# Minibinder design against a Paenibacillaceae excisionase-family protein

The target is a DNA binding domain-containing protein of the excisionase family, from Paenibacillaceae.

Target sequence: MINTNQGQIIKRNMLTFTEAWEDVFEKSISKDKLYAEVRSGRIPHTKIGSKIIFRRDTLEAWFQQQENVNHRVE

Starting binder sequence: GLPPEIAALILAAIEAFREANRRENERRKREIAERFHGIELELVRRQGGDPEEVLREVRQQQQQQLQQAEDDAYDAEYAFWDQVDEVAASA

Here is the predicted structure of the unmutated complex.
């Protein structure tokens, strides 16, 4: 039986700005708009030196949390 | 708040940085496009056969370099804002 790491190896967890925009946000908003939200602190991220870095798992959890907060009001 | 004179200097520095960063990013993208255009022309001249798969790989490489240039521009602006925030906090 061949042991494969499907899903985990194919999907990188550490993402640059453009990678997150493409892979997690699926280009649903412009890069400029994503940057403004990142710079404002509303989207979880970190930096290593000057490079903006995201974790895929953190972004996905954050997105689910945003859906829960944005309830429809009668 | 900041004294108006200091706030004006910070805003001017931000505008100057954004303009310089935008120009540099546009210059890098033009340089990348010119370099890859030259590569594509050379490949067409060399090939007596079907260049489409090779051109596809070259275009993928170009897209990667364009993405890196855009990341560099966003990363540079964010680092600049960190410096602005530190100056404002120490004033």
């Amino acid at each position: 039986m061949i042991n494969t790491n499907q899903g985990q190896i194919i999907k990188r967890n550490m993402l640059t700005f453009t990678e997150a925009w493409e892979d997690v946000f699926e280009k649903s908003i412009s890069k400029d708009k994503l940057y403004a939200e990142v710079r404002s602190g509303r989207i979880p991220h970190t930096k290593i030196g000057s490079k903006i870095i995201f974790r895929r798992d953190t972004l996905e959890a954050w997105f689910q949390q945003q859906e829960n907060v944005n309830h429809r009001v009668e | 708040g900041l004294p108006p004179e200091i706030a004006a200097l910070i805003l001017a520095a931000i505008e100057a940085f954004r303009e310089a960063n935008r120009r540099e990013n546009e210059r890098r993208k033009r340089e990348i496009a010119e370099r890859f255009h030259g590569i594509e022309l050379e490949l067409v001249r060399r090939q007596g056969g079907d260049p489409e798969e090779v051109l596809r790989e070259v275009r993928q490489q170009q897209q990667q370099q364009l993405q890196q240039a855009e990341d560099d521009a966003y990363d540079a602006e964010y680092a600049f804002w960190d410096q602005v925030d530190e100056v404002a906090a120490s004033a």

All structures here are computed models, and the binding outcomes drawn from them are predictions rather than measurements.

## The helix face along target Lys31 and Tyr35

In round 1, E70L, Y74W, E77F and D85Y together are a large predicted loss for binding against the starting design, our first reference. In the reference, binder Glu70 lies against target Lys31, Glu77 rests on target Tyr35, Tyr74 hydrogen bonds to target Asp32, and Asp85 pairs with target Arg39. The edits remove three acids and the tyrosine hydroxyl, but the variant has no reliable placement to show which matters most.

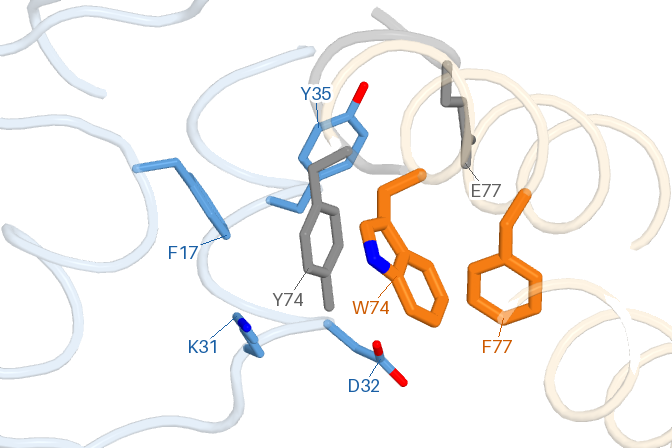
Y74W and E77F near target Phe17, Lys31, Asp32 and Tyr35, with old side chains gray, new ones orange and target residues blue. The close-ups each come from a single predicted structure, whose polar contacts are dashed; a bond that most other predictions lack is treated as absent in the text.

The round 2 set, Q67S, E77M, Y78W and Q83A, is worth a look because it improves predicted binding. Binder Trp78 gives up the tyrosine's hydrogen bond to target His45 but extends its packing to target Tyr35 and Val38. Met77 offers target Tyr35 a nonpolar neighbor in place of an acid. Ser67 loses the glutamine's bond to target Glu22, and binder position 83 stays off the interface. Better hydrophobic packing may explain the gain, though no edit is isolated. All four carry into the new reference.

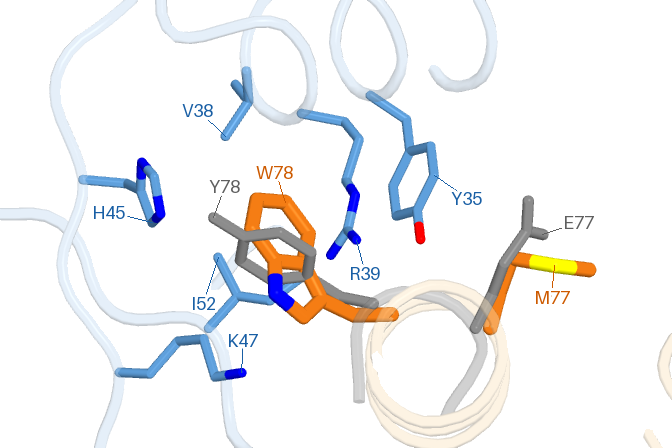
Y78W and E77M among target Tyr35, Val38, Arg39, His45, Lys47 and Ile52.

Computationally, the round 3 binder carrying D75E and W78L binds comparably to the reference, so neither edit is kept. Like the aspartate, binder Glu75 forms a salt bridge with target Lys51 and bonds to the backbone of target Ile52. Leu78 no longer reaches target Val38 or His45 but covers the rest of that patch, which may be enough.

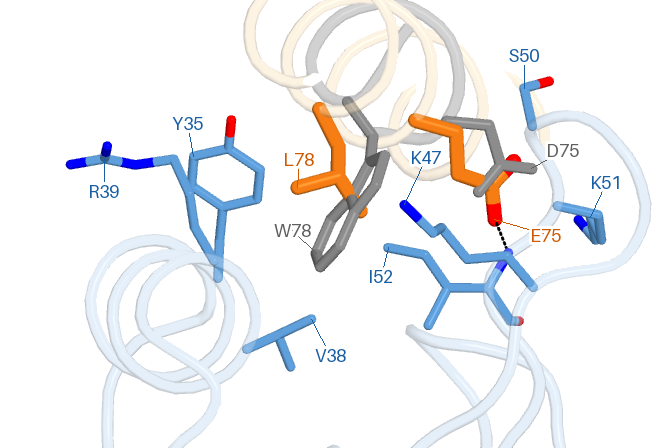
W78L and D75E beside target Tyr35, Val38, Arg39, Lys51 and Ile52.

## Around target Lys31, Lys47 and Tyr35

In round 4, E70D with A79D is a predicted gain for binding. Binder Asp70 keeps the salt bridge to target Lys31 while losing contact with target Thr18. Where Ala79 only grazes target Ser50, Asp79 hydrogen bonds to it and pairs with target Lys47, replacing binder Asp82 as that lysine's partner. A short acid suits this polar, positive spot and plausibly contributes. Both edits join the reference.

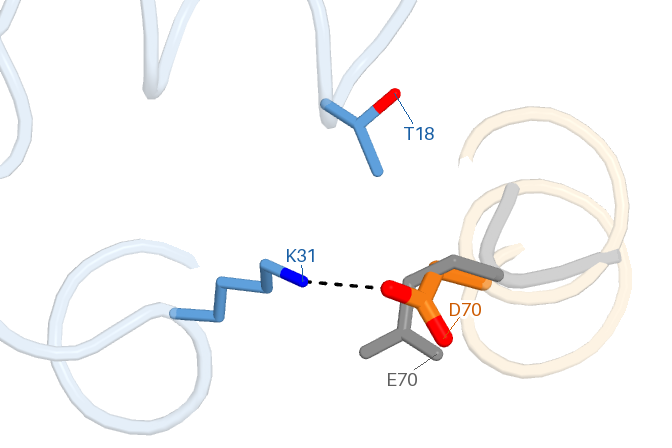
E70D beside target Thr18 and Lys31.

Round 5 combines D70E, M77Y, D79L and D85W, which sharply impair predicted binding. Binder Glu70 still pairs with target Lys31, and Tyr77 still rests on target Tyr35. Leu79, however, cannot bond to target Lys47 or Ser50, and Trp85 gives up the salt bridge to target Arg39 for no lasting contact. The missing charge pairs are a likely cause, and the reference stands.

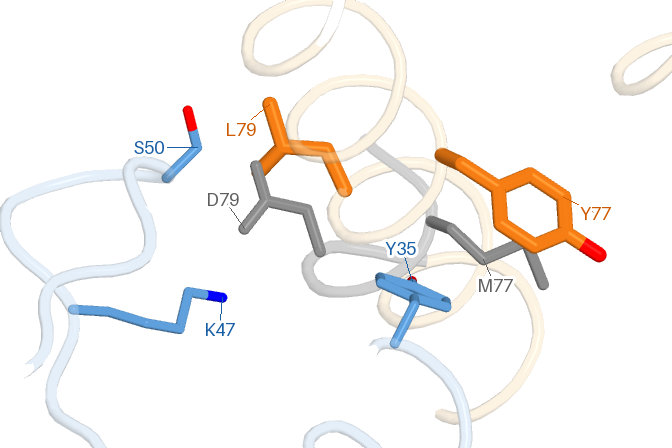
D79L and M77Y near target Tyr35, Lys47 and Ser50.

In the round 6 model, the binder carrying L66Q and M77E binds less favorably than the reference. Binder position 66 has no lasting target contact either way, and Glu77 lies against target Tyr35 as methionine does. The contacts do not explain the loss, although a charged group may suit that ring less well.

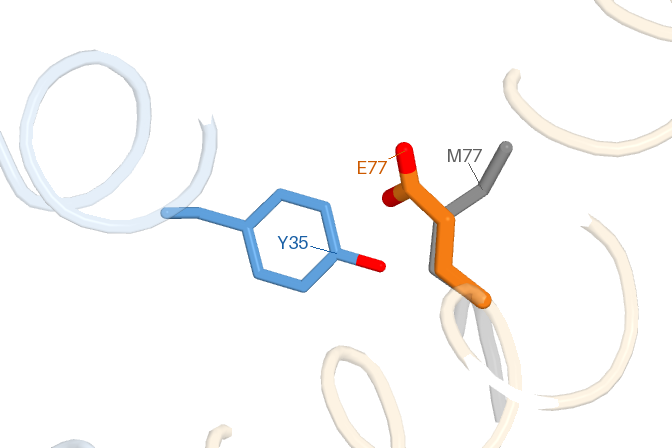
M77E against target Tyr35.

In round 7, D71L, W78F, D79Y and W81Y amount to a large predicted loss, with no dependable binding geometry. In the reference, binder Asp71 bonds to target Thr16 and Thr18 and to the backbone of target Phe17 and Thr18. Backbone NH groups at the start of a helix suit an oxygen acceptor, which leucine's side chain lacks. The set also removes the acid facing target Lys47 and shrinks both rings on target Arg39, so the cause may be shared.

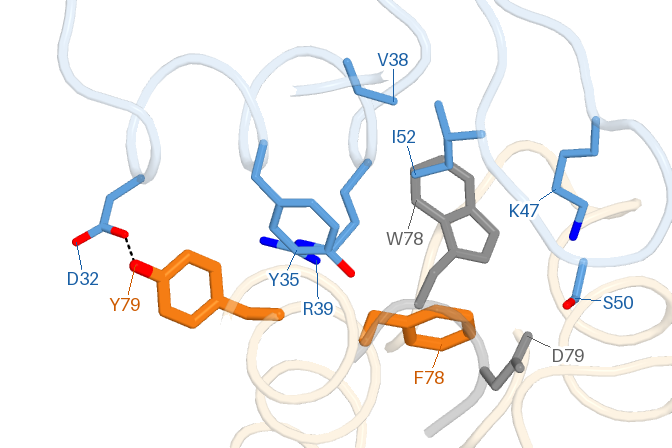
W78F and D79Y near target Tyr35, Val38, Arg39, Lys47 and Ser50.

## The center, between target Thr18, Asp32 and Ile52

The round 8 pair, Y74F and D75E, deserves a look because it greatly weakens predicted binding. Binder Phe74 still sits against target Phe17, Lys31 and Tyr35, but without a hydroxyl it cannot bond to the side chain or backbone of target Asp32. Glu75 preserves the aspartate's contacts, while binder Asp71 loses part of its hold. Since D75E is tolerated in round 3, the missing hydroxyl is the stronger suspect.

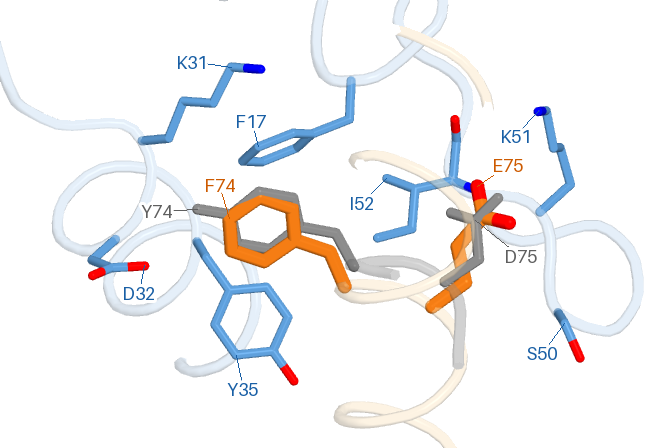
Y74F and D75E among target Phe17, Lys31, Asp32, Tyr35, Lys51 and Ile52.

With S67N, Q68D, D75W and D82Q, the round 9 binder is computed to bind far less favorably than the reference, and its placement is uncertain. Binder Ser67 and Gln68 make little or no contact beforehand, whereas Asp75 and Asp82 pair with target Lys51 and Arg39, respectively. Losing those acids or adding tryptophan's bulk could account for the result.

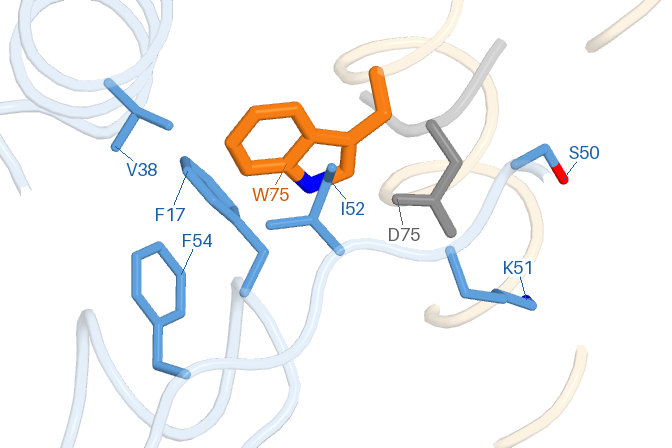
D75W near target Phe17, Val38, Ser50, Lys51, Ile52 and Phe54.

In round 10, D71F with D79T is a large loss for predicted binding and yields no trustworthy complex. The ring of binder Phe71 cannot replace the hydrogen bonds around target Thr18, and Thr79 has no charge to offer target Lys47. As in round 7, both polar sites change at once, so their effects cannot be separated.

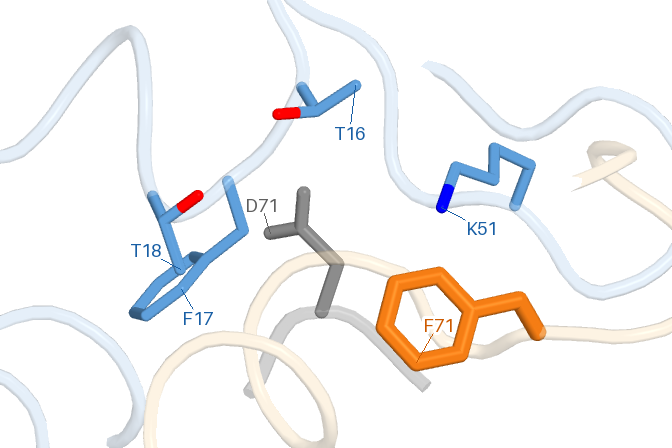
D71F laid onto the reference pose, beside target Thr16, Phe17, Thr18 and Lys51.

Round 11 tries D72G and W78V, which severely impair modeled binding and leave the docking unresolved. Binder Asp72 only brushes target Lys51, but glycine may destabilize the binder's helix. Valine is also a modest helix former, and is probably too short to cover the target patch from Tyr35 to Ile52 as Trp78 does.

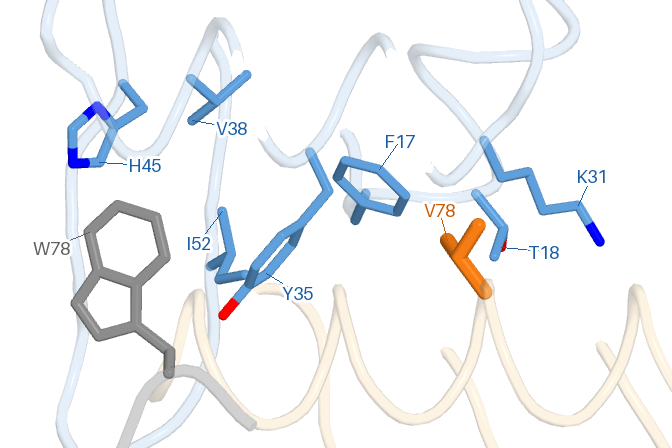
W78V laid onto the reference pose, near target Tyr35, Val38, His45 and Ile52.

Computationally, the round 12 binder carrying D72E and Y74F binds much less favorably than the reference. Binder Glu72 loses only a glancing contact with target Lys51. Phe74 again lacks the bonds to target Asp32, and here touches only target Phe17. Two large losses sharing Y74F strengthen the case for the hydroxyl, though neither tests it alone.

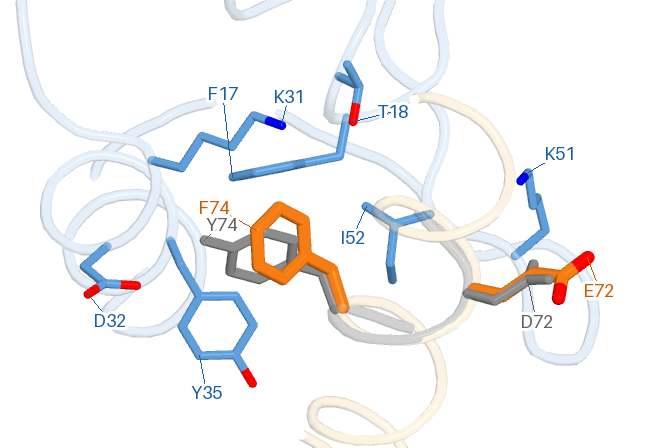
Y74F and D72E near target Phe17, Lys31, Asp32, Tyr35 and Lys51.

## Target Tyr35, Arg39 and their neighbors

In round 13, W81H with A88V is a gain for predicted binding. Binder Trp81 rests only on target Arg39, while the smaller, more polar His81 keeps that contact and also packs and hydrogen bonds with target Tyr35. Binder position 88 makes no lasting contact before or after. The histidine offers the more visible explanation, but an indirect effect of Val88 remains possible. Both edits enter the reference.

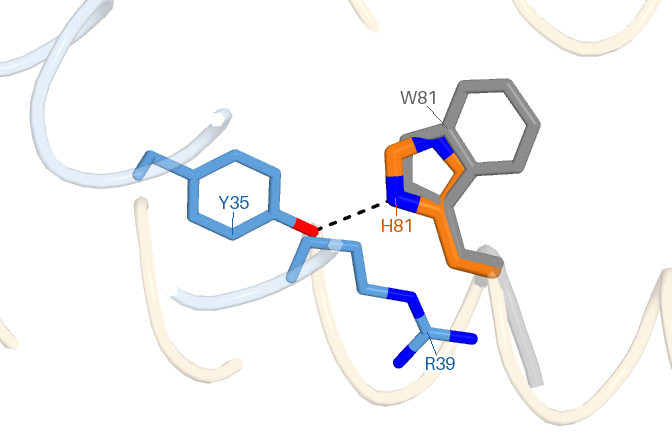
W81H beside target Tyr35 and Arg39.

Round 14 brings S67D, Y74L, D75Y and M77E, which strongly impair predicted binding. Binder Asp67 puts a negative charge near target Glu22, Leu74 loses target Lys31 and Asp32, and Tyr75 cannot form the salt bridge to target Lys51. Glu77 still touches target Tyr35, but binder His81 no longer does. Repulsion and lost polar contacts probably add up.

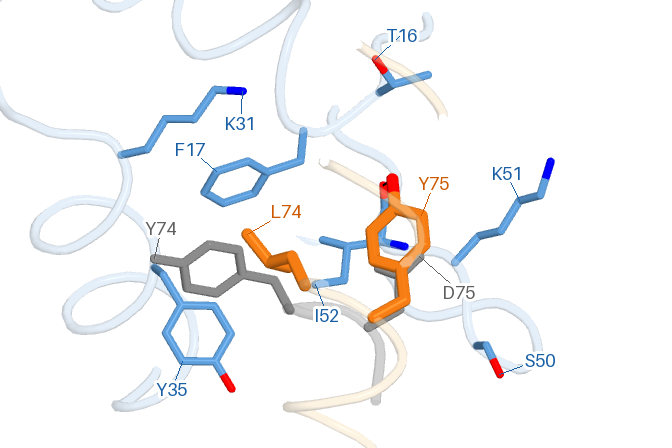
D75Y and Y74L among target Phe17, Lys31, Tyr35, Lys51 and Ile52.

Carrying E26R, H37Q, D75E and W78F, the round 15 binder is modeled to bind comparably to the reference, which stays unchanged. Positions 26 and 37 lie on the binder's first helix, off the interface. Glu75 keeps its pairing with target Lys51, and Phe78 covers target Tyr35, Arg39, Lys47 and Ile52 while missing Val38 and His45. As in round 3, retaining the acid and a sizable hydrophobic group appears sufficient.

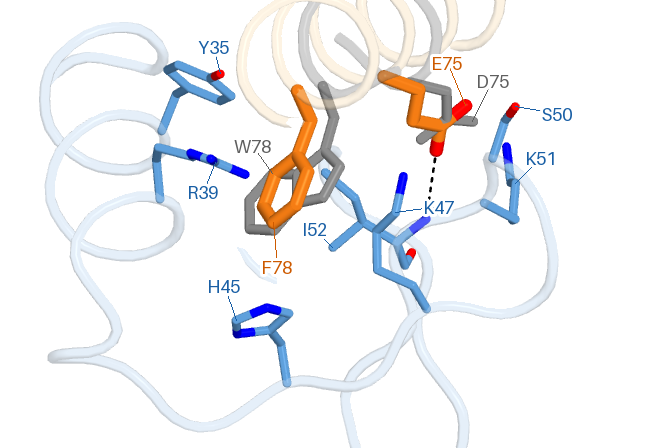
W78F and D75E near target Tyr35, Arg39, His45, Lys47, Lys51 and Ile52.

## From target Thr16 and Thr18 across the interface

In round 16, D71S with D72S is predicted to be binding-neutral and is not carried forward. Binder Ser71 loses the bond to the backbone of target Phe17 but keeps those to target Thr16 and Thr18. Ser72 gives up only a faint touch on target Lys51. This suggests that hydrogen bonding matters more than charge at binder position 71.

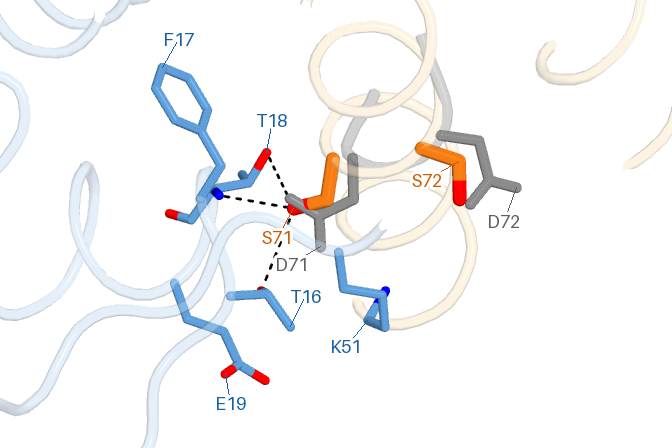
D71S and D72S beside target Thr16, Phe17, Thr18, Glu19 and Lys51.

The round 17 set, D72F, Y74D, D79E and H81N, merits attention because it greatly reduces predicted binding. The binder shifts, with Asp74 leaving target Asp32 for target Thr18 and Lys31. Binder Asp70 loses that lysine and ends up near the like charge of target Glu22. Glu79 lacks the aspartate's bonds to target Lys47 and Ser50, Asn81 keeps a bond to target Tyr35, and Phe72 finds no stable partner. The new contacts apparently cannot make up for the disturbed arrangement.

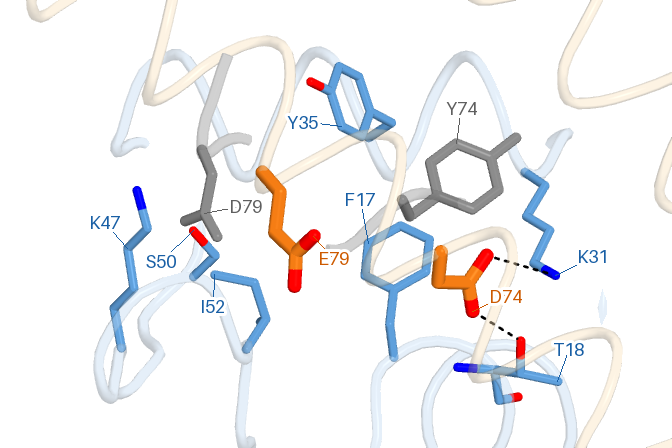
Y74D and D79E near target Phe17, Thr18, Lys31, Lys47 and Ser50.

The round 18 binder, carrying D71G, D75I, D79Y and D82Y, is computed to bind far less favorably than the reference and cannot be placed reliably. The edits remove the aspartates facing target Thr18, Lys51, Lys47 and Arg39, respectively. Glycine and bulky uncharged groups are probably poor substitutes on such a polar, basic surface.

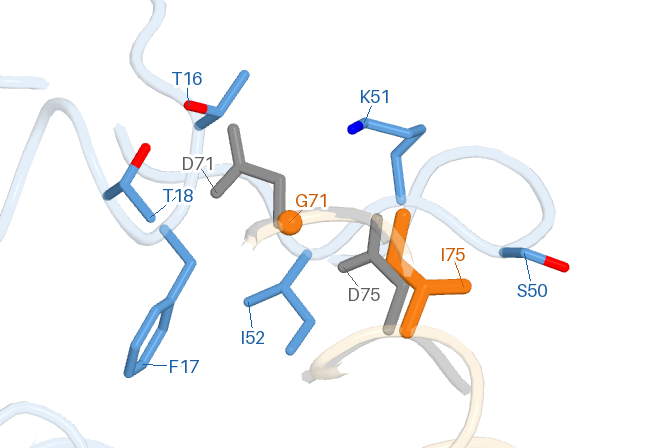
D71G and D75I laid onto the reference pose, near target Thr16, Thr18, Lys51 and Ile52.

In round 19, Y74L, D75N, M77F and W78Q are a large predicted loss, again without a settled complex. Binder Leu74 has no hydroxyl for target Asp32, Asn75 has no charge for target Lys51, and Gln78 replaces a broad ring with a polar amide. Any of these could contribute, as could the stiffer Phe77 at the position facing target Tyr35.

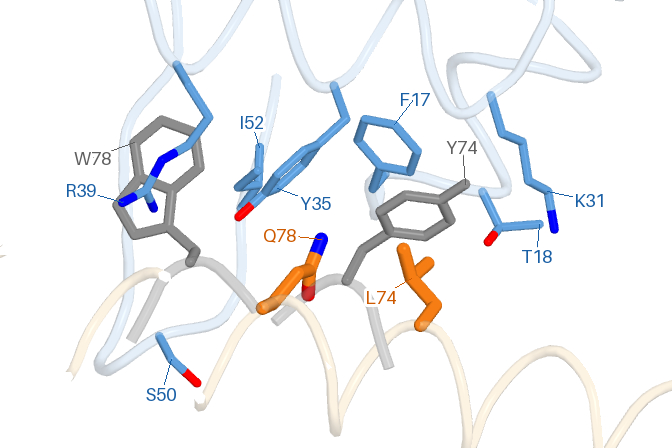
W78Q and Y74L near target Phe17, Lys31, Tyr35, Arg39 and Ile52.

## The whole interface

The best design is the round 13 reference, which carries Q67S, E70D, E77M, Y78W, A79D, W81H, Q83A and A88V. It is predicted to bind far better than the start, through a confidently modeled interface.

Final binder sequence: GLPPEIAALILAAIEAFREANRRENERRKREIAERFHGIELELVRRQGGDPEEVLREVRQQQQQQLSQADDDAYDAMWDFHDAVDEVVASA

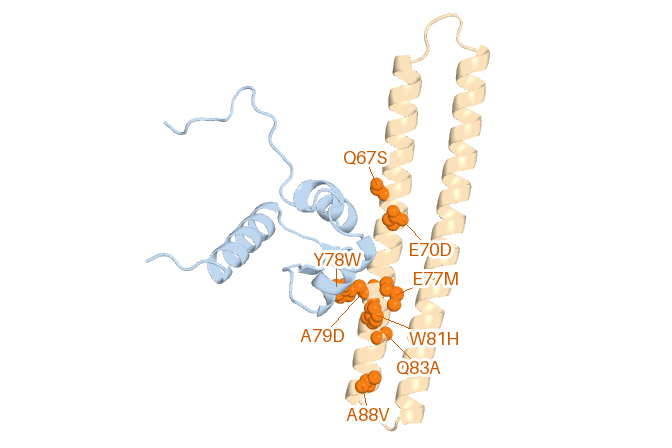
The final complex, with the target pale blue, the binder pale orange and side chains that differ from the start as orange spheres.

The predictions favor one binder helix with an aromatic center bordered by acids. Position 74 wants tyrosine, whose ring lies on target Phe17, Lys31 and Tyr35 while its hydroxyl reaches target Asp32. Every variant replacing it fares far worse, though always alongside other edits. Position 78 wants a sizable hydrophobic group: tryptophan covers the most, and leucine or phenylalanine appears tolerated alongside Glu75. Binder Met77 and His81 complete the packing around target Tyr35.

Among the acids, the models favor binder Asp70 for target Lys31, aspartate or glutamate at 75 for target Lys51, Asp79 for target Lys47 and Ser50, and Asp82 and Asp85 for target Arg39. Binder position 71 wants a small hydrogen-bonding side chain, aspartate or serine, for target Thr16 and Thr18. The predictions argue against trading these polar residues for bulky hydrophobic ones, removing the Tyr74 hydroxyl and, more tentatively, placing an acid near target Glu22 or glycine within the binding helix.